Target, an archaeal putative zinc ribbon domain-containing protein: MEGNPCESCNRPMHSEKNHGGGFAGNPYCDFCTDGDGNLNSFEEIRKGMVDFAVSRDDIGTREAQEVANQHLRKMPAWRHLYEAE

Starting antibody Fv: VH: EVQLQESGPSLVKPSQTLSLTCSVTGDSSKSGNRSWIRKFPGNKLEYMGYIDKHGFTFYHPSLKSRISITRDTSKNQHYLQLSSVTTEDTATYYCANGSERYWGEGTLVTVSA VL: DIVLTQSPATLSVTPGDSVSLSCRASQSVSVYVHWYQQKSHESPRLLIKYADSLISGIPSRFSGSGSGTDFTLSINSVETEDFGMYFCQQRLGFTETFGGGTKLEIK

Predicted structure:
Amino acid sequence: MEGNPCESCNRPMHSEKNHGGGFAGNPYCDFCTDGDGNLNSFEEIRKGMVDFAVSRDDIGTREAQEVANQHLRKMPAWRHLYEAE
Amino acid sequence: EVQLQESGPSLVKPSQTLSLTCSVTGDSSKSGNRSWIRKFPGNKLEYMGYIDKHGFTFYHPSLKSRISITRDTSKNQHYLQLSSVTTEDTATYYCANGSERYWGEGTLVTVSA
Amino acid sequence: DIVLTQSPATLSVTPGDSVSLSCRASQSVSVYVHWYQQKSHESPRLLIKYADSLISGIPSRFSGSGSGTDFTLSINSVETEDFGMYFCQQRLGFTETFGGGTKLEIK
């Protein structure tokens, strides 16, 4: 009933189609994966989140990048990339 | 200064289509998203959906079968059509820009027989 | 949908009091929370974006904090023009959602 959050972006996955590749066992959502359900690269995910925020929220790229990094550093898929800094 | 204004009928009969127009003035700087939000009696706000500068739309899943959002960029207007309305669609309807910093004044639409 | 629960539903205060309004999300929304004020017969007014960034033109007595699931809007020394409804909103999910609101009213 309640969807599991995507381990890449934290968006809820309420149905099979919300999961990457349409596979309910996939911990990543369809927006974070390619057509086969494989997780996109970190840079692709971050760019997508930045572009979405710029387009929807009418904010500058620098602010969008800051917000995206603040979010992604807490995601299971990506937090290890921020720990190396 | 950016201003948005809703227009359309204030009374709609059940089963008819509610149609509203949002007119935007004072904004020549961005072709951002345009959205519709409604507020029910009892202060419950519901996001209805948006349309982007290319015409791509997103609709709230509960409305997907009944809603259409369109735009005319040359007139700086966007439009809401909600079909098969019931009394449960009685609400104040707002239009907004993509960031939702700028909202229209709102228009009360009552659905009643 | 991501559910936002605001508390209290009503907060009665005297001008000059300082208050905190709570918004709690059903799952983490990171910092993707905005706060709105809506007075009677007015449209919503954006106060805070991204949990803590004050909108230009909003008095500095308003502030926001929080990340993840728990968010707070604070008003330091409430003024008479501050009475009205306050809504939180999340913009992380594809479907944006609003909290049920907190009514700030004069005691």
């Amino acid at each position: 009933m309640e969807g599991n959050p995507c381990e890449s972006c934290n968006r809820p996955m309420h149905s099979e189609k919300n999961h990457g590749g349409g596979f309910a066992g996939n911990p990543y959502c369809d927006f974070c994966t390619d057509g086969d359900g494989n997780l996109n690269s970190f840079e692709e995910i971050r760019k997508g989140m930045v572009d979405f925020a710029v387009s929807r929220d009418d904010i500058g790229t620098r602010e969008a990048q800051e917000v995206a990094n603040q979010h992604l550093r807490k995601m299971p898929a990506w937090r290890h990339l921020y720990e190396a800094e | 200064e950016v201003q948005l204004q809703e227009s359309g009928p204030s009374l709609v009969k059940p089963s008819q289509t509610l149609s509203l127009t949002c007119s935007v003035t004072g904004d020549s700087s961005k072709s951002g998203n345009r959205s519709w939000i409604r507020k029910f009696p009892g202060n419950k706000l519901e996001y209805m959906g948006y349309i982007d500068k290319h015409g791509f739309t997103f609709y709230h899943p509960s409305l997907k079968s009944r809603i259409s959002i369109t735009r005319d960029t040359s007139k700086n207007q966007h439009y809401l059509q909600l079909s098969s309305v019931t009394t449960e669609d009685t609400a104040t309807y707002y239009c907004a820009n993509g960031s939702e910093r700028y909202w229209g004044e709102g228009t009360l639409v009552t659905v009643s027989a | 949908d991501i559910v936002l629960t605001q508390s209290p539903a009503t907060l009665s205060v005297t001008p000059g009091d300082s208050v905190s309004l709570s918004c709690r999300a059903s799952q983490s929304v990171s910092v993707y929370v905005h706060w709105y004020q809506q007075k009677s017969h007015e449209s919503p007014r954006l106060l805070i974006k991204y949990a803590d960034s004050l909108i230009s033109g909003i008095p500095s007595r308003f502030s926001g904090s929080g990340s993840g699931t728990d968010f707070t809007l604070s008003i330091n020394s409430v003024e008479t023009e501050d009475f009205g409804m306050y809504f939180c909103q999340q913009r992380l999910g594809f479907t944006e959602t609003f909290g049920g609101g907190t009514k700030l009213e004069i005691k």

The site spans a strand and loop region around Asn10, Arg11 and Pro12, and a largely helical surface from Phe52 to Lys74 that includes the charged run Arg56, Asp57 and Asp58. Binder residues carry HC (heavy chain) or LC (light chain), and unprefixed residues are the target's. Numbering is sequential along each chain.

All structures and effects on binding are computed estimates, untested by experiment. Each candidate is made from the incumbent, the best design so far, and compared with it.

## Candidate 1

Determine whether HC p.Lys53Arg with LC p.Val31Pro is predicted to retain, exceed or fall short of the starting design's binding.

Result: It exceeds it in the prediction, and both changes carry forward. In CDR-L1, LC Val31 rests against Gln70, while LC Pro31 reaches His71 too. LC Tyr32 gains a hydrogen bond to His71 as LC Ser30 loses contact with it. HC position 53 has no stable contact either way. Proline may set the loop against the helix, but neither change is tested alone.

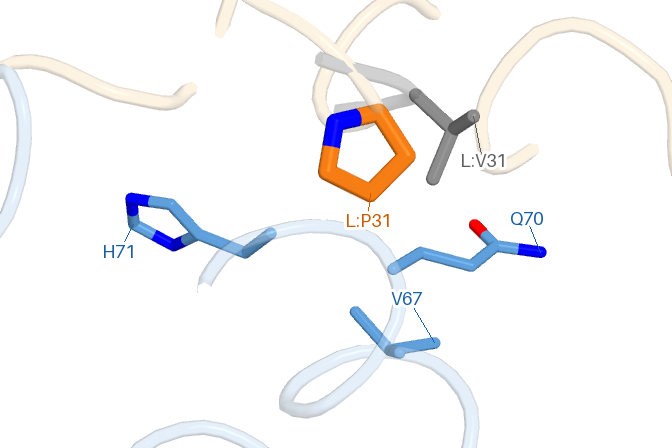
LC p.Val31Pro, with the old side chain gray, the new one orange, and target Val67, Gln70 and His71 blue. In every panel, a dashed line is a polar contact in that particular model; the text follows the consensus of the predictions, so the two can differ.

## Candidate 2

Does LC p.Phe94Glu represent an improvement in predicted binding?

Result: Yes, a predicted improvement, and it is kept. This CDR-L3 position trades packing against Arg11 and Phe31 for packing against Phe52. An acid may suit the surroundings of the positive Arg11, although no salt bridge appears in this model.

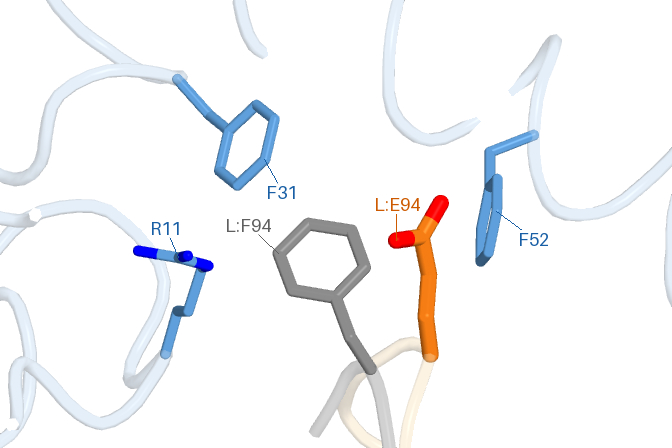
LC p.Phe94Glu with target Arg11, Phe31 and Phe52.

## Candidate 3

Is the HC p.Asp52Leu variant predicted to be the better binder here?

Result: No, predicted far worse, so the incumbent stays. HC Asp52 in CDR-H2 has no consistent target contact, yet the variant cannot be placed reliably on the target. The contacts do not explain the loss in this background.

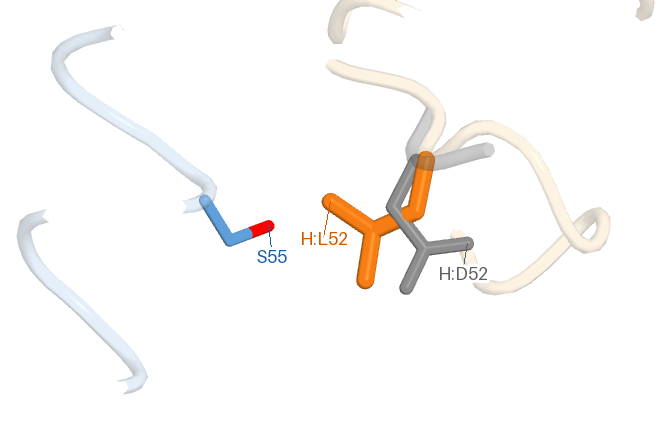
HC p.Asp52Leu laid onto the incumbent's pose, with target Ser55.

## Candidate 4

Determine whether LC p.Arg91Ser with LC p.Glu94Thr retains, exceeds or falls short of the incumbent's modeled binding.

Result: It is predicted to fall far short and is dropped. In the incumbent, LC Arg91 forms a salt bridge with Asp57, lies against Arg56 despite their like charges, and hydrogen bonds to Arg56 through its backbone. LC Glu94 touches Phe52. The variant has no dependable pose. Losing the salt bridge is a plausible cause, but this pair cannot apportion the blame.

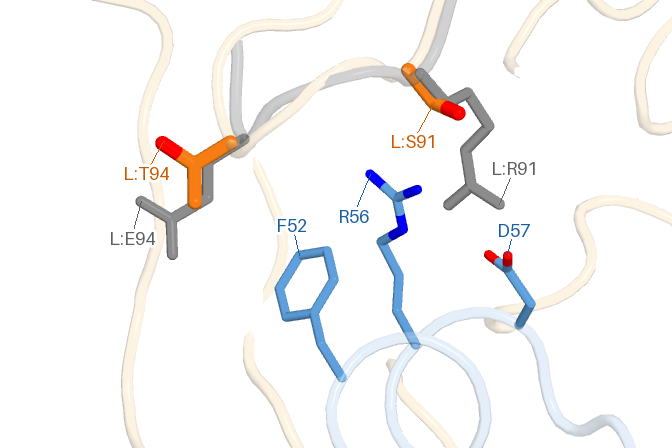
LC p.Arg91Ser and LC p.Glu94Thr laid onto the incumbent's pose, with target Phe52, Arg56 and Asp57.

## Candidate 5

Does HC p.Asn33Ser represent an improvement in computed binding?

Result: Yes, a computed improvement, giving a new incumbent. HC Asn33 in CDR-H1 only grazes Ser55 and Arg56. HC Ser33 hydrogen bonds to the Ser55 backbone, packs against Arg56 and bonds to Asp58 through its own backbone. HC Tyr50 now meets Arg56, and the HC Gly98 backbone bonds to Asp58.

In exchange, HC Ser99 releases Arg56 and Asp57, and LC Tyr50 loses its hydrogen bond to Asp57. The smaller polar side chain probably lets CDR-H1 settle closer to this stretch.

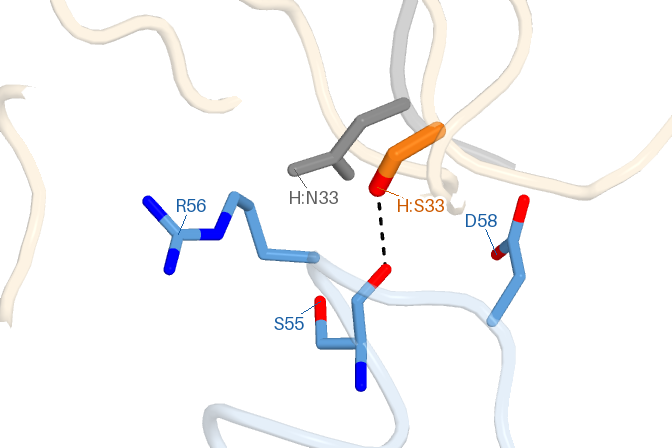
HC p.Asn33Ser with target Ser55, Arg56 and Asp58.

## Candidate 6

Is the variant with HC p.Asp52Leu and LC p.Arg91Ser predicted to be the better binder?

Result: No, predicted much worse, and the pair is discarded. HC Asp52 only brushes Ser55, whereas HC Leu52 packs against Arg56, which also gains hydrogen bonds from HC Ser33 and HC Tyr47. However, LC Ser91 holds neither Arg56 nor Asp57. Hydrogen bonds from LC Gly93 to Arg56, HC Ser33 to Ser55 and HC Gly98 to Asp58 also vanish. The new heavy chain contacts apparently cannot replace the grip of CDR-L3.

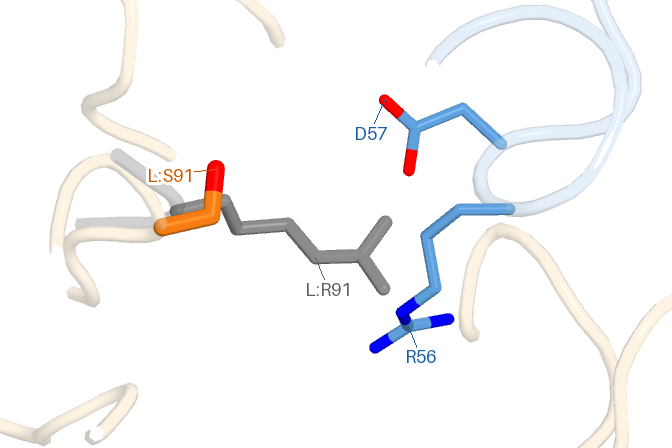
LC p.Arg91Ser with target Arg56 and Asp57.

## Candidate 7

Determine whether LC p.Tyr32Phe retains, exceeds or falls short of the incumbent's predicted binding.

Result: It falls short in the model, so tyrosine stays. Both rings sit against Val67 and His71, but phenylalanine lacks the hydroxyl that bonds to His71. With the packing preserved, that bond is the likely difference.

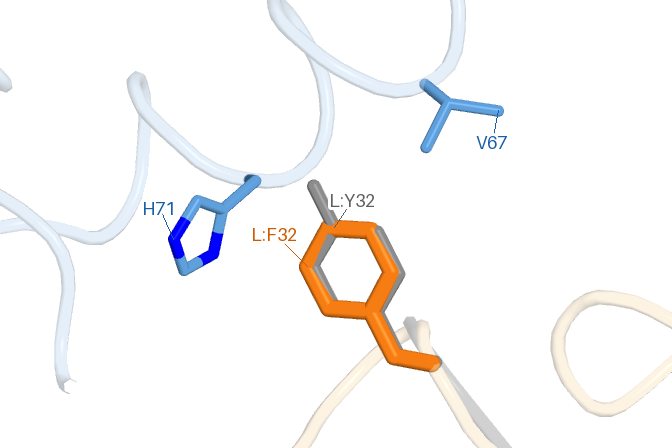
LC p.Tyr32Phe with target Val67 and His71.

## Candidate 8

Does HC p.His54Asp represent an improvement in modeled binding?

Result: No; predicted binding is neither better nor worse, and the incumbent stands. Neither side chain at this CDR-H2 position engages the target steadily, which may be why the added negative charge matters little.

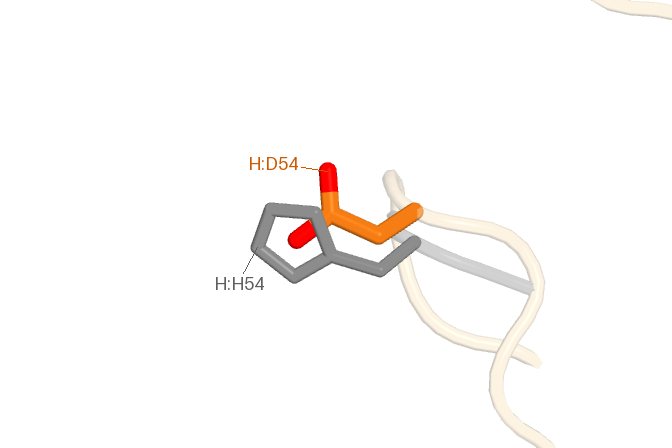
HC p.His54Asp, with no target residue near enough to draw.

## Candidate 9

Is the LC p.Ser53Thr variant predicted to be the better binder here?

Result: No, predicted comparable, and it is not adopted. Threonine keeps the hydroxyl and adds a methyl group, at a CDR-L2 position that has no lasting target contact before or after.

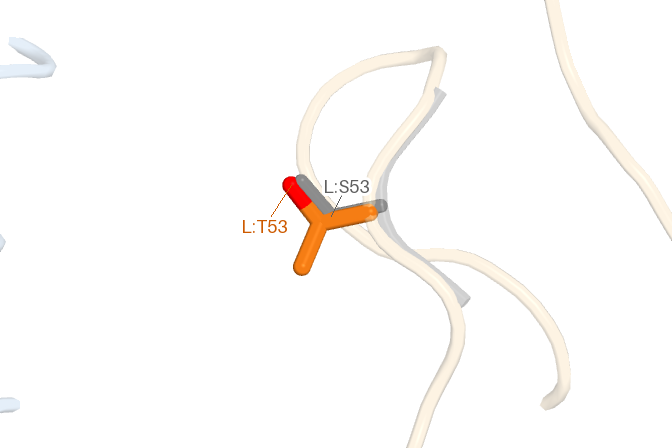
LC p.Ser53Thr, with no target residue within drawing range.

## Candidate 10

Determine whether LC p.Thr95Glu retains, exceeds or falls short of the incumbent's computed binding.

Result: It is predicted to roughly retain it, so the incumbent remains. Neither residue contacts the target consistently. Elsewhere, LC Glu96 gains a salt bridge with Arg56, and LC Tyr50 regains its bond to Asp57. Extra polar contacts thus need not bring a predicted gain.

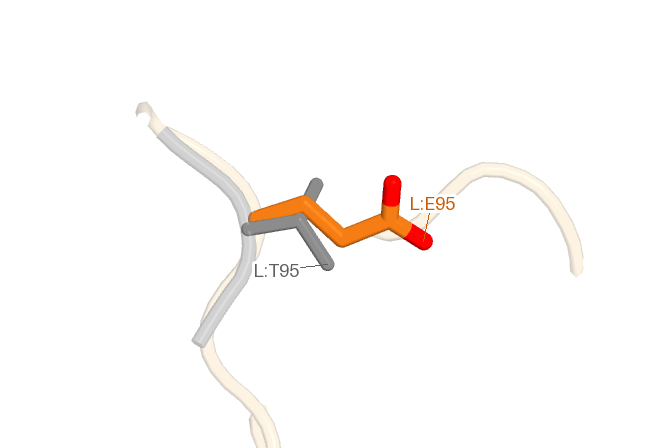
LC p.Thr95Glu, with no target residue close enough to show.

## Candidate 11

Does HC p.Tyr50Pro with LC p.Tyr32Phe represent an improvement in predicted binding?

Result: No, a large predicted regression, and neither is kept. LC Phe32 again lacks the bond to His71, and HC Pro50 gives up the tyrosine's packing against Arg56. HC Ser33 lets go of Ser55 and Arg56, and HC Gly98 of Asp58, while the earlier HC Ser99 and LC Tyr50 contacts return. Since the light chain change alone costs less, proline probably adds harm by removing the ring or distorting the backbone.

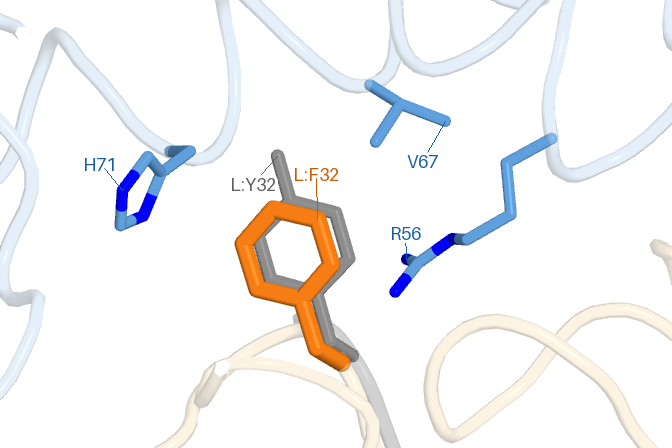
LC p.Tyr32Phe with target Arg56, Val67 and His71.

## Candidate 12

Is the variant with LC p.Arg91Ser alone predicted to be the better binder?

Result: No, predicted far worse, so arginine stays. No convincing complex emerges. Serine is short and uncharged, unable to reproduce the salt bridge to Asp57, which suggests that the arginine is an anchor. This change could by itself account for the losses in candidates 4 and 6.

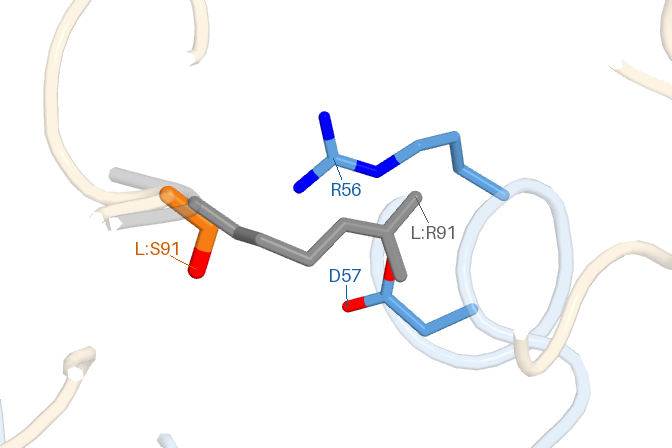
LC p.Arg91Ser laid onto the incumbent's pose, with target Arg56 and Asp57.

## Candidate 13

Determine whether LC p.Leu92Asn retains, exceeds or falls short of the incumbent's modeled binding.

Result: It falls far short in the prediction and is set aside. LC Leu92 lies against Asn10, whereas the asparagine variant finds no reliable placement. The two side chains are similar in size, so nonpolar character seems to matter, either for this contact or for the shape of CDR-L3.

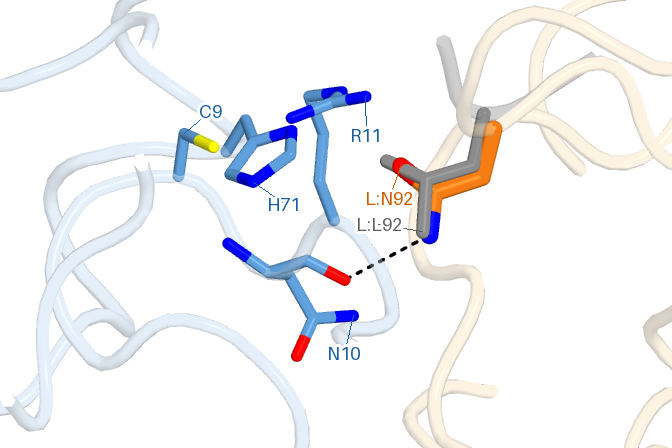
LC p.Leu92Asn with target Cys9, Asn10, Arg11 and His71.

## Candidate 14

Does LC p.Gln27Met represent an improvement in computed binding?

Result: No, a computed regression, and glutamine stays. LC Gln27 in CDR-L1 touches Pro5 and Pro12 and hydrogen bonds to the Asn10 backbone. Methionine packs against Asn10 and Pro12 without that bond. LC Ile2 trades its Pro12 contact for a backbone bond to Glu2, and LC Tyr50 bonds to Asp57. The target strand's exposed backbone appears to prefer a polar partner.

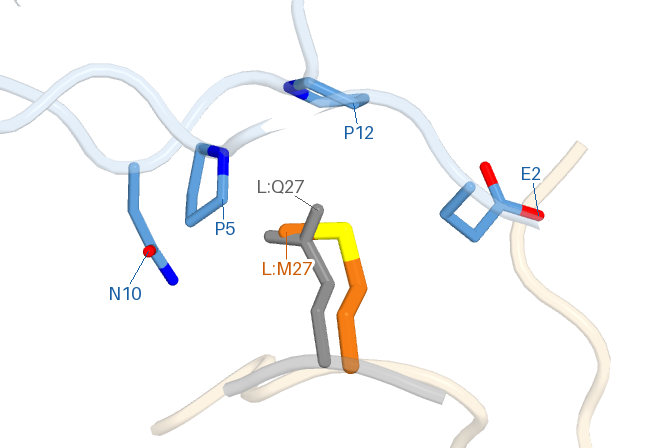
LC p.Gln27Met with target Glu2, Pro5, Asn10 and Pro12.

## Candidate 15

Is the HC p.Gly98Ile variant predicted to be the better binder here?

Result: No, predicted worse, and glycine is kept. HC Ile98 in CDR-H3 reaches Arg56 but loses the backbone bond to Asp58, while HC Ser33 loses its hold on Ser55 and Arg56. HC Ser99 and LC Tyr50 recover contacts with Asp57. The added bulk may displace CDR-H1 from its close fit.

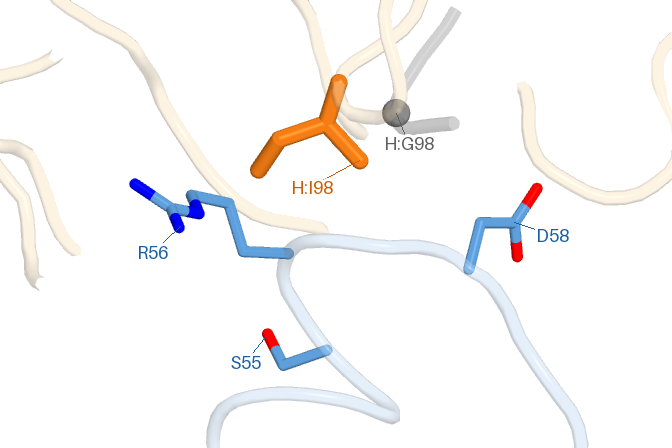
HC p.Gly98Ile with target Ser55, Arg56 and Asp58.

## Candidate 16

Determine whether combining HC p.Asp52Leu, LC p.Gly93Leu and LC p.Glu96Ile retains, exceeds or falls short of the incumbent's predicted binding.

Result: It is predicted to exceed it, and all three carry forward. HC Leu52 and LC Ile96 both pack against Arg56, replacing acids with little or no contact. LC Leu93 keeps the backbone bond to Arg56 and adds packing against Arg11. HC Ser33 now bonds to Ser55 backbone to backbone and also to the Arg56 backbone, and LC Tyr50 bonds to Asp57. HC Gly98 loses its bond to Asp58, and LC Arg91 its packing against Arg56.

Nonpolar side chains plausibly suit the long aliphatic stems of both target arginines. No single change can take the credit, and the contrast with candidate 3 suggests that HC Leu52 depends on its surroundings.

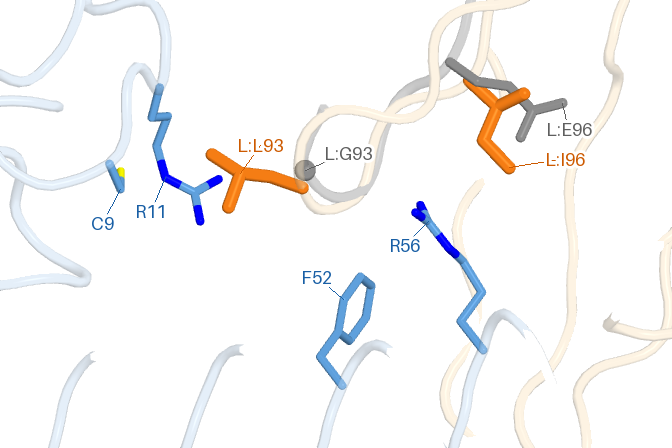
LC p.Gly93Leu and LC p.Glu96Ile with target Cys9, Arg11, Phe52 and Arg56.

## Candidate 17

Does combining HC p.Gly32Thr, LC p.Tyr32Asp and LC p.Arg91Leu represent an improvement in modeled binding?

Result: No, a large predicted regression, and the incumbent holds. The variant cannot be positioned with confidence. Leucine has no charge to pair with Asp57, and aspartate has no ring to lay against Val67 and His71. HC Gly32 only skims Ser55 and Asp58, so the light chain changes are the likelier causes, though none is isolated.

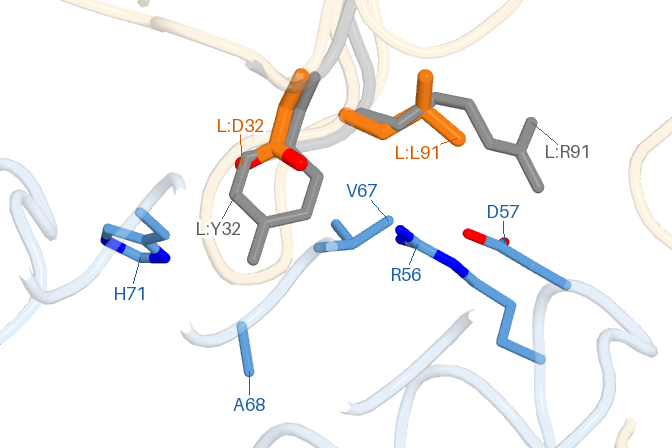
LC p.Tyr32Asp and LC p.Arg91Leu laid onto the incumbent's pose, with target Arg56, Asp57, Val67, Ala68 and His71.

## What the target wants

Candidate 16 is the best design overall, with a confidently modeled interface and predicted binding far better than the start. It carries HC p.Asn33Ser, HC p.Asp52Leu, HC p.Lys53Arg, LC p.Val31Pro, LC p.Gly93Leu, LC p.Phe94Glu and LC p.Glu96Ile.

Its sequence: VH: EVQLQESGPSLVKPSQTLSLTCSVTGDSSKSGSRSWIRKFPGNKLEYMGYILRHGFTFYHPSLKSRISITRDTSKNQHYLQLSSVTTEDTATYYCANGSERYWGEGTLVTVSA VL: DIVLTQSPATLSVTPGDSVSLSCRASQSVSPYVHWYQQKSHESPRLLIKYADSLISGIPSRFSGSGSGTDFTLSINSVETEDFGMYFCQQRLLETITFGGGTKLEIK

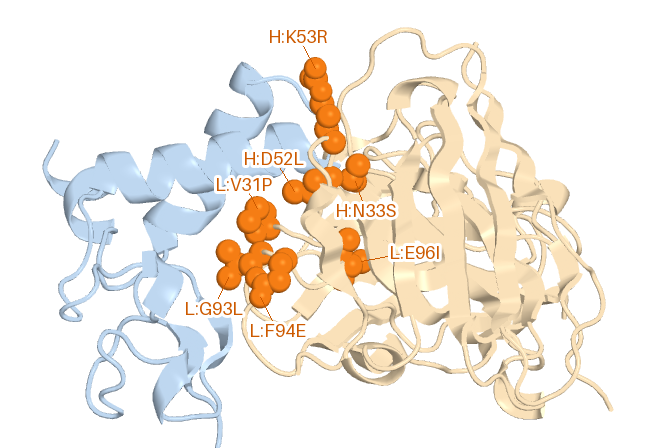
The final complex, with the target pale blue, the binder pale orange and side chains that differ from the start as orange spheres.

At the charged run, the predictions favor LC Arg91 paired with Asp57 and a small polar HC Ser33 beside the target backbone. Around Arg56 they favor aromatic and aliphatic packing, supplied jointly by HC Tyr50, HC Leu52 and LC Ile96.

At Val67 and His71, they favor LC Tyr32 with its ring and hydroxyl, with LC Pro31 alongside. At the strand, they favor a hydrogen-bonding LC Gln27, a nonpolar LC Leu92 and an acidic LC Glu94, which forms a salt bridge with Arg11 in the final model while LC Leu93 packs against it.

They disfavor removing the charge of LC Arg91, making LC Leu92 polar, stripping the polar groups from LC Gln27 or LC Tyr32, adding bulk at HC Gly98 and, probably, replacing HC Tyr50 with proline. The changes tried at HC His54, LC Ser53 and LC Thr95, none in steady contact with the target, offer no predicted gain.